Scientist: The target is an HTH marR-type domain-containing protein from Halobacteria: MSATEPDSEADSPDPNESLTELPPSSKLVYKVIEYEGSMTQEEIAAESRLCARTVRYALGKLEDAGLVTSRVHLEDARQSKYQLAD

The starting nanobody, numbered sequentially along its chain, is: QVQLVESGGGLVQPGGSLRLSCAASGFLVSDFMMTWVRQAPGKGPEWIADIVLRFPLFRDDSTKGRFTISRDNAKNTLYLQMTSLKPEDTALYYCTAQEYKVPDDGPGPDYRGPGTQVTVSS

Folding the sequences together gives this model.
């Protein structure tokens, strides 16, 4: 792999086109975060009505696709906050 | 048995409007991710929009500002409101349904309707 980034078409896809390749649970979680802003997994589960395991799976797919990022929740280290990637 | 039936297509002039319907039976639209897809002759299928719970998700293109997805859970029906129609919108429009409450579900829909033709021409 060269030191340069991949081709621009492959490297900066339209976020909605990246979503078309993802499972429906991932699409739902993305929209929940888009609507609500930064959220914990517990908040996402409540708003999406998905179980905790499905939420974790969906967030994994979204993070792998570069659509969502997380940070540790400083007030509760057992939790992370998730938001749309810039 | 499960069935999706689209209606509301037809011949319309450029600049016109149409409202497509997708009536579902055998399942509740509120339990599925519902999707509108279109396919023009000689082209691959083009995803337009999803709706799950109350959250629409549009493909980020020109249809986003002209098309609206919605559903009526009491009538068990999905809608696509189309405005400012262009000849490029000519296609077979169909709806799909996909289960969303399971992890690692497949990429394709569980159910698909036969579609309704939209033709935008003078």
């Amino acid at each position: 792999m060269s030191a340069t980034e991949p081709d621009s078409e492959a490297d900066s896809p339209d976020p909605n086109e990246s979503l078309t390749e993802l499972p429906p649970s991932s699409k739902l979680v993305y929209k929940v975060i888009e609507y609500e802003g930064s959220m914990t997994q517990e908040e996402i589960a409540a708003e999406s009505r998905l179980c905790a395991r499905t939420v974790r799976y969906a967030l994994g797919k979204l993070e792998d696709a570069g659509l969502v990022t997380s940070r540790v929740h400083l007030e509760d280290a057992r939790q992370s906050k998730y938001q749309l990637a810039d | 048995q499960v069935q999706l039936v689209e209606s509301g297509g037809g011949l319309v002039q450029p600049g016109g409007s149409l409202r497509l319907s997708c009536a579902a039976s055998g399942f509740l639209v509120s339990d599925f991710m519902m999707t509108w897809v279109r396919q023009a002759p000689g082209k691959g299928p083009e995803w337009i929009a999803d709706i799950v719970l109350r959250f629409p998700l549009f493909r980020d293109d020109s249809t986003k500002g002209r098309f609206t997805i919605s559903r009526d859970n009491a009538k068990n029906t999905l809608y696509l409101q189309m405005t400012s129609l262009k000849p490029e919108d000519t296609a077979l429009y169909y709806c799909t349904a996909q289960e969303y409450k399971v992890p690692d579900d497949g990429p394709g829909p569980d159910y698909r309707g036969p579609g309704t033709q939209v033709t935008v021409s003078s």

Every structure and binding outcome here is predicted rather than measured.

What happens on mutating binder leucine 53 to histidine and phenylalanine 55 to glutamate?

Colleague: Both original CDR2 residues touch target Leu28. The leucine also meets target Ser48, and the phenylalanine Lys31, Val32 and Tyr35. Predicted affinity is far lower, and no reliable pose emerges. Placing a charge against a largely hydrophobic patch is probably costly, though either mutation could be responsible.

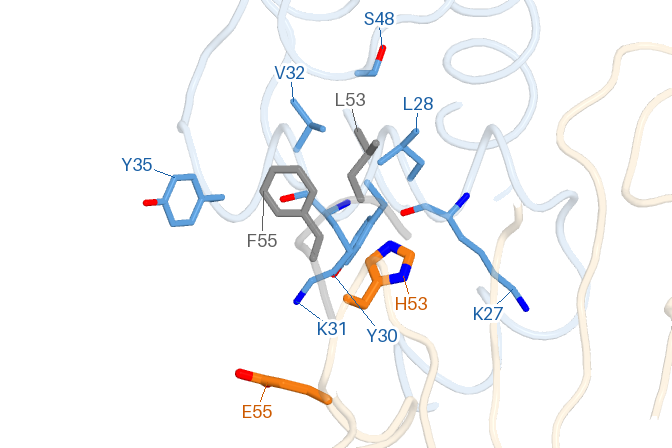
Leucine 53 to histidine and phenylalanine 55 to glutamate, overlaid on the earlier pose near target Leu28 and Tyr35, with old side chains gray, new ones orange and target residues blue. In every panel, a dashed line is a polar contact in that particular model; the text goes by what most predictions agree on, which may be fewer bonds.

Scientist: What about binder valine 52 to isoleucine?

Colleague: This CDR2 valine rests against target Leu28. The variant is predicted to bind better and becomes the best design so far. Isoleucine keeps that contact and perhaps fills the space more snugly, although some contacts elsewhere disappear, including binder Arg54's salt bridge to target Glu47.

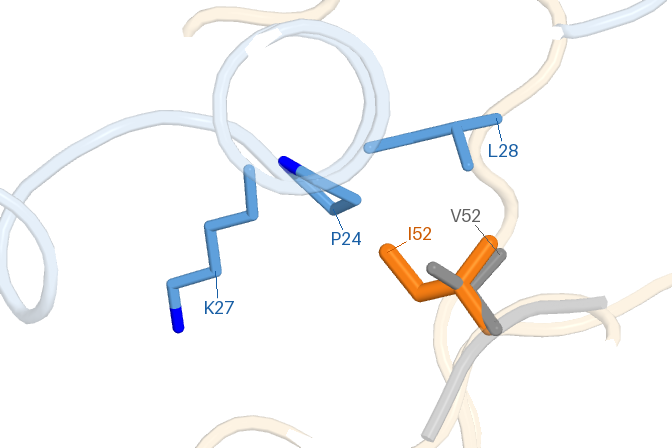
Valine 52 to isoleucine, beside target Pro24, Lys27 and Leu28.

Scientist: And binder aspartate 50 to glutamate with tyrosine 100 to serine?

Colleague: The CDR2 aspartate forms a salt bridge with target Lys27, while the CDR3 tyrosine covers target Pro24, Leu28 and Leu50. The pair is computed to be strongly unfavorable. No dependable pose remains; losing the ring, lengthening the acid, or both may be to blame.

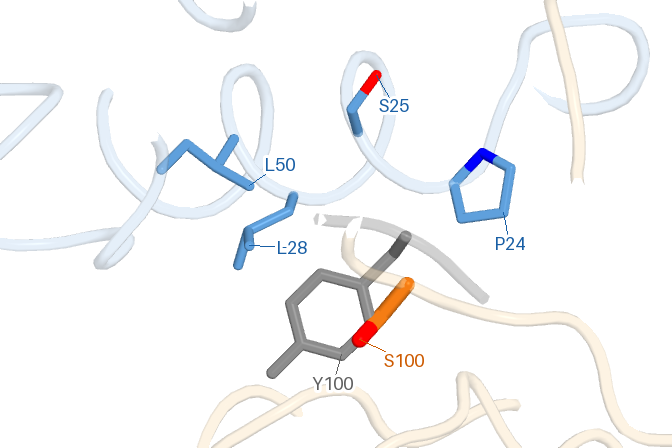
Tyrosine 100 to serine, near target Pro24, Leu28 and Leu50.

Scientist: How about binder tyrosine 100 to asparagine and proline 103 to alanine?

Colleague: The tyrosine covers that same patch, and the CDR3 proline lies against target Thr54 and Tyr57. This variant is predicted to bind far worse and cannot be placed confidently. Both replacements are smaller, so lost packing is plausible.

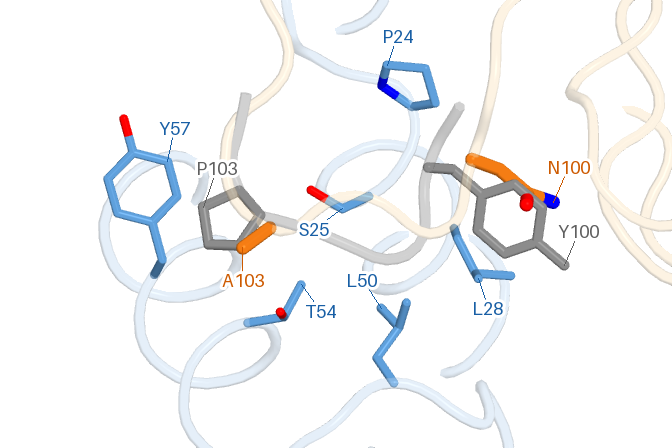
Tyrosine 100 to asparagine and proline 103 to alanine, near target Leu28, Leu50 and Tyr57.

Scientist: What of binder leucine 57 to tryptophan with tyrosine 100 to histidine?

Colleague: The CDR2 leucine touches target Leu19 and Lys27, and the tyrosine Pro24, Leu28 and Leu50. The predicted effect is negative. Tryptophan meets target Leu19 and Lys31 and hydrogen-bonds to Asn16, but histidine retains only Pro24, and binder Lys101 leaves target Leu50. Uncovering those leucines may outweigh any gain.

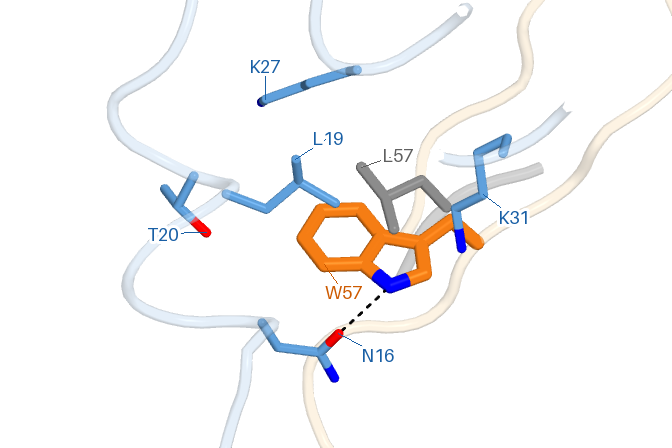
Leucine 57 to tryptophan, near target Asn16, Leu19 and Lys31.

Scientist: And binder leucine 53 to arginine with proline 56 to threonine?

Colleague: The leucine contacts target Leu28, and the CDR2 proline's backbone hydrogen-bonds to target Lys31. Predicted affinity is higher, so both mutations carry forward. Those contacts persist, and arginine adds a hydrogen bond to target Ser48's backbone. That bond may help despite the target's positive Arg49 nearby, but threonine's share cannot be separated.

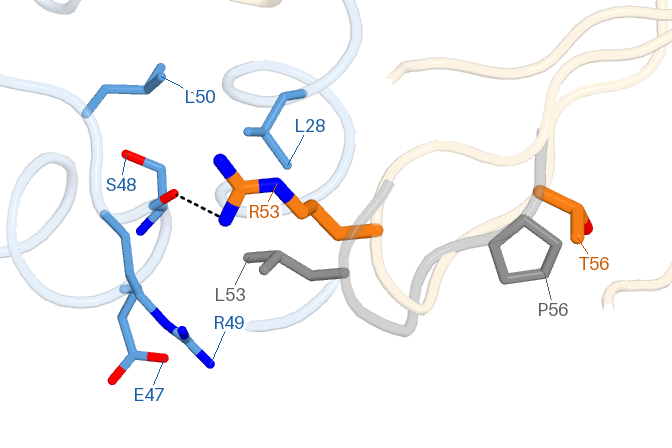
Leucine 53 to arginine and proline 56 to threonine, with target Leu28, Ser48 and Arg49.

Scientist: What follows from binder arginine 53 to glycine and threonine 56 to proline?

Colleague: They currently hold target Leu28, Ser48 and Lys31. The variant is predicted to bind worse. Glycine makes no lasting contact and proline only grazes Lys31. New hydrogen bonds from binder Asp105 to target Ser25 apparently fail to compensate.

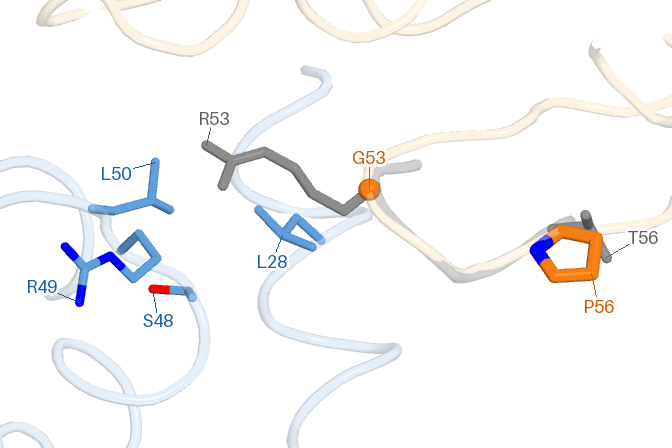
Arginine 53 to glycine and threonine 56 to proline, with target Leu28 and Ser48.

Scientist: How do binder leucine 57 to isoleucine and glutamate 99 to aspartate fare?

Colleague: The leucine now touches target Asn16, Leu19 and Lys27, while the CDR3 glutamate skims Pro24. The pair is computed to be favorable, giving a new best design so far. Isoleucine exchanges target Asn16 for Lys31, and aspartate stays peripheral. The different branching may suit the lysines' hydrocarbon stems, though neither mutation is tested alone.

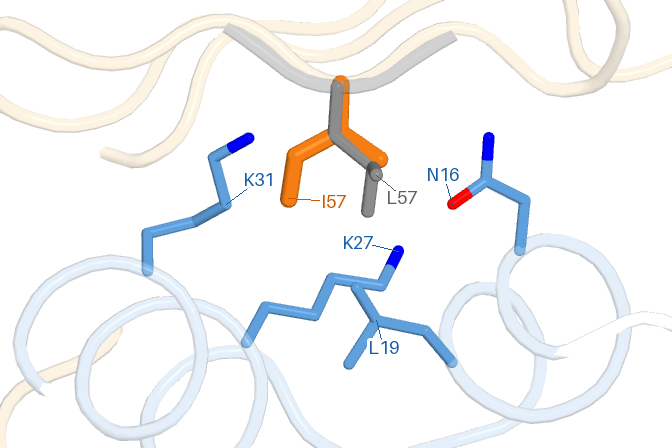
Leucine 57 to isoleucine, near target Leu19, Lys27 and Lys31.

Scientist: What about binder lysine 101 to proline?

Colleague: This CDR3 lysine leans on target Leu50, and its backbone hydrogen-bonds to target Thr54. Predicted affinity is much lower, with no trustworthy pose. Proline lacks an amide hydrogen and restricts the backbone, so it could break that bond or distort the loop.

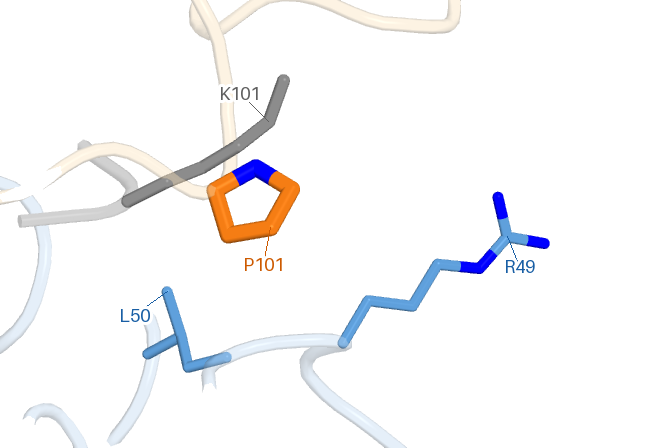
Lysine 101 to proline, beside target Arg49 and Leu50.

Scientist: And binder arginine 53 to glutamine with aspartate 99 to leucine?

Colleague: The arginine engages target Leu28 and Ser48 near Arg49, and the aspartate hardly reaches Pro24. Predicted affinity is essentially unchanged, and neither mutation is kept. Glutamine preserves the packing and hydrogen bond, while leucine remains marginal, suggesting that position 53 needs no positive charge.

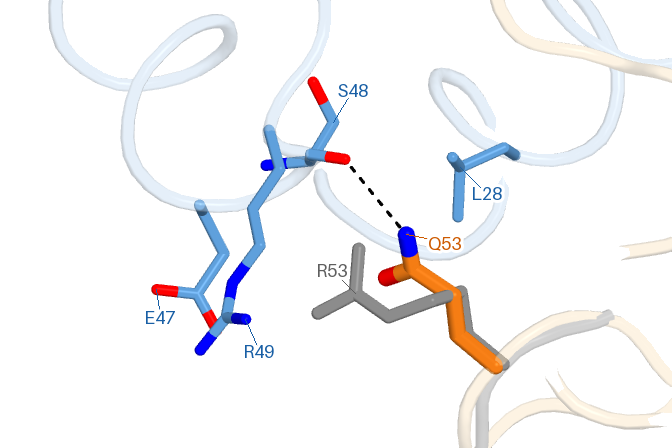
Arginine 53 to glutamine, near target Leu28, Ser48 and Arg49.

Scientist: What happens with binder phenylalanine 55 to aspartate and arginine 59 to asparagine?

Colleague: The ring spans target Leu28, Lys31, Val32 and Tyr35, whereas the CDR2 arginine just brushes Asn16 and Thr20. The predicted effect is strongly negative. The pose shifts, neither new residue holds a contact, and binder Ile57 loses its packing. Removing the ring seems the likelier cause, echoing the variant with glutamate there.

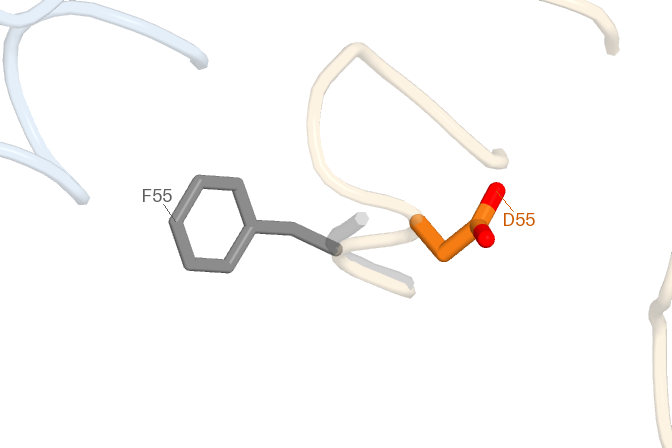
Phenylalanine 55 to aspartate, with the old binder overlaid on the new pose and no target residue close enough to draw.

Scientist: How about binder isoleucine 57 to arginine?

Colleague: The isoleucine sits among target Leu19, Lys27 and Lys31. This variant is predicted to bind much worse. Arginine keeps those contacts and hydrogen-bonds to target Asn16 and Thr20, but brings positive charge beside Lys27, whose salt bridge with binder Asp50 disappears. The electrostatic cost probably exceeds what the new bonds offer.

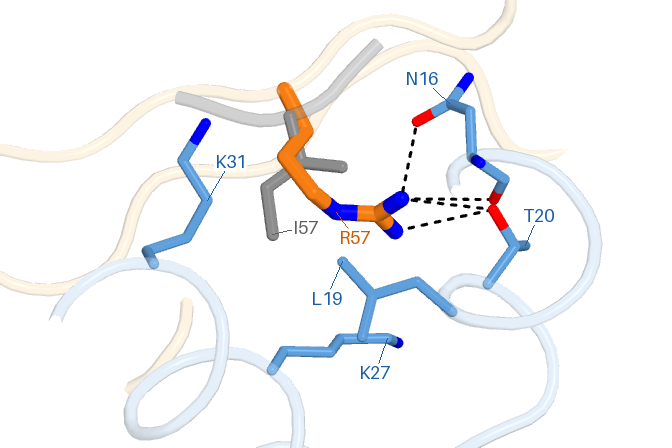
Isoleucine 57 to arginine, near target Asn16, Thr20 and Lys27.

Scientist: And binder arginine 53 to glycine with threonine 56 to valine?

Colleague: The arginine contacts target Leu28 and Ser48, and the threonine's backbone bonds to Lys31. The combination is computed to be unfavorable. Glycine has no stable partner and valine scarcely meets Lys31. Both glycine variants suggest a side chain matters at 53, but both also alter 56.

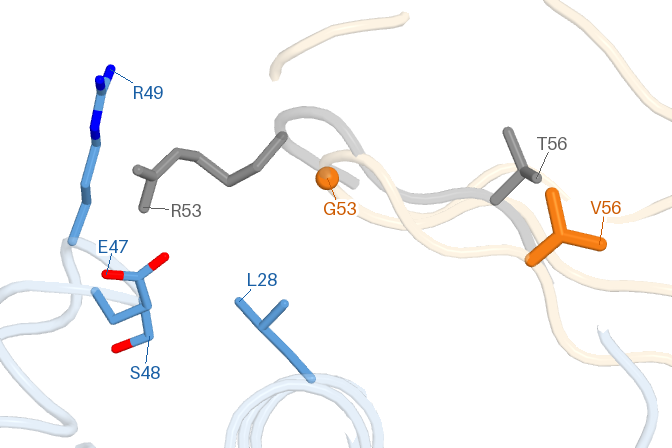
Arginine 53 to glycine and threonine 56 to valine, with target Leu28 and Ser48.

Scientist: What does binder valine 102 to isoleucine do?

Colleague: This CDR3 valine only grazes target Ser25 and Thr54. The predicted effect is about neutral, so valine stays. Isoleucine makes equally little contact, which probably explains the indifference.

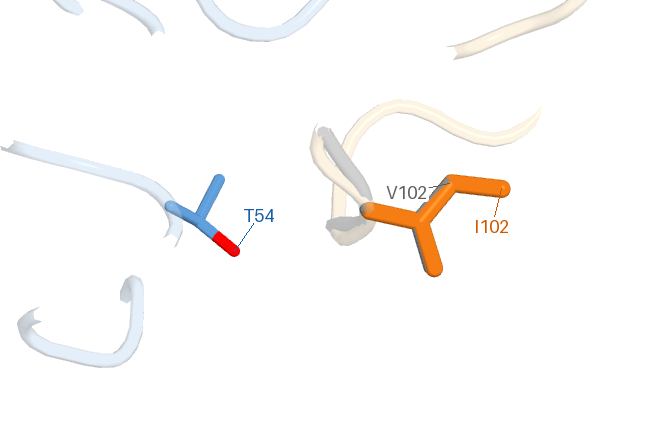
Valine 102 to isoleucine, near target Thr54.

Scientist: What about binder tyrosine 100 to isoleucine with lysine 101 to glutamine?

Colleague: The tyrosine covers target Pro24, Leu28 and Leu50, and the lysine engages Leu50 and Thr54. Predicted affinity is lower. Glutamine retains the lysine's contacts and adds a hydrogen bond to target Arg49's backbone, but isoleucine merely skims the patch, making it the likelier liability.

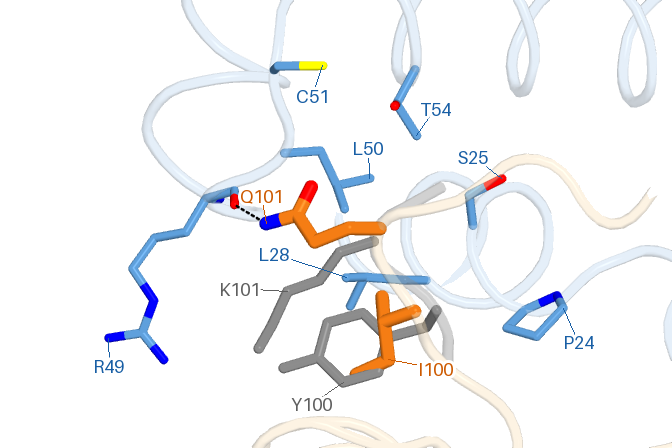
Tyrosine 100 to isoleucine and lysine 101 to glutamine, near target Pro24, Arg49 and Leu50.

Scientist: And binder tyrosine 100 to leucine alone?

Colleague: The starting contacts are again target Pro24, Leu28 and Leu50. The variant is predicted to bind worse. Leucine reaches only Pro24, and binder Lys101 and Pro103 lose contacts too. Hydrophobicity alone seems insufficient without the tyrosine's reach and flat face.

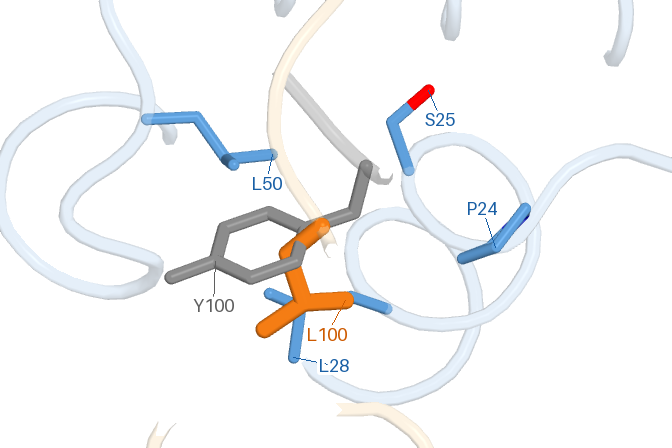
Tyrosine 100 to leucine, near target Pro24, Leu28 and Leu50.

Scientist: How do binder phenylalanine 55 to tyrosine and glutamine 98 to isoleucine fare?

Colleague: The phenylalanine lies on target Leu28, Lys31, Val32 and Tyr35, and the CDR3 glutamine on Pro24. The predicted effect is negative. Both replacements keep the same partners, so the contacts do not explain it.

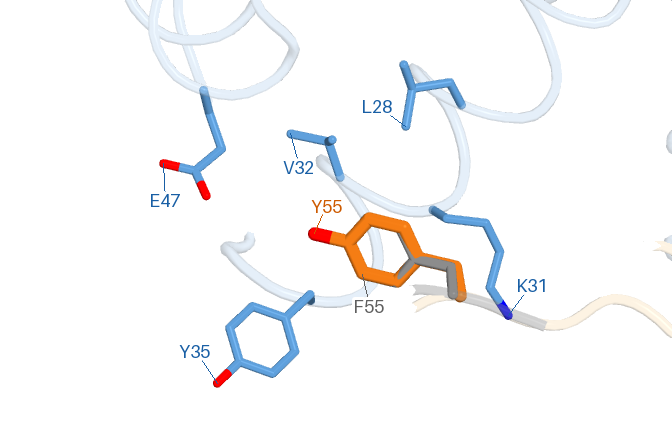
Phenylalanine 55 to tyrosine, near target Leu28, Lys31, Val32 and Tyr35.

Scientist: Which design is best overall?

Colleague: It combines binder valine 52 to isoleucine, leucine 53 to arginine, proline 56 to threonine, leucine 57 to isoleucine and glutamate 99 to aspartate. It is predicted to bind far better than the start, with moderate confidence in the modelled interface.

Its sequence is: QVQLVESGGGLVQPGGSLRLSCAASGFLVSDFMMTWVRQAPGKGPEWIADIIRRFTIFRDDSTKGRFTISRDNAKNTLYLQMTSLKPEDTALYYCTAQDYKVPDDGPGPDYRGPGTQVTVSS

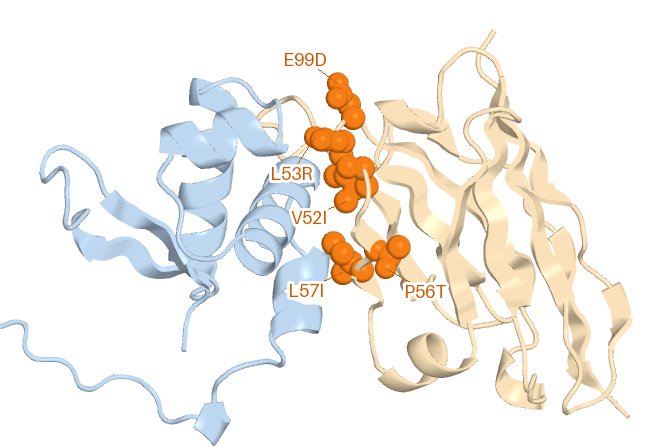
The final complex, with the target pale blue, the binder pale orange and the mutated side chains as orange spheres.

Scientist: What does this target want from a binder?

Colleague: The predictions favor hydrophobic coverage around target Leu28, with binder Phe55 and Tyr100 as aromatic anchors and isoleucine at 52. At binder position 53, they favor a side chain that packs and hydrogen-bonds to target Ser48, as arginine and glutamine do. Beside target Lys27, they favor an uncharged, aliphatic binder Ile57 and an intact salt bridge from binder Asp50. Binder positions 99 and 102 appear more tolerant.

In the binder, the predictions argue against arginine at 57, proline at 101 and smaller side chains at 100. Acids at 55 and glycine at 53 also look unfavorable, although that evidence comes only from paired mutations.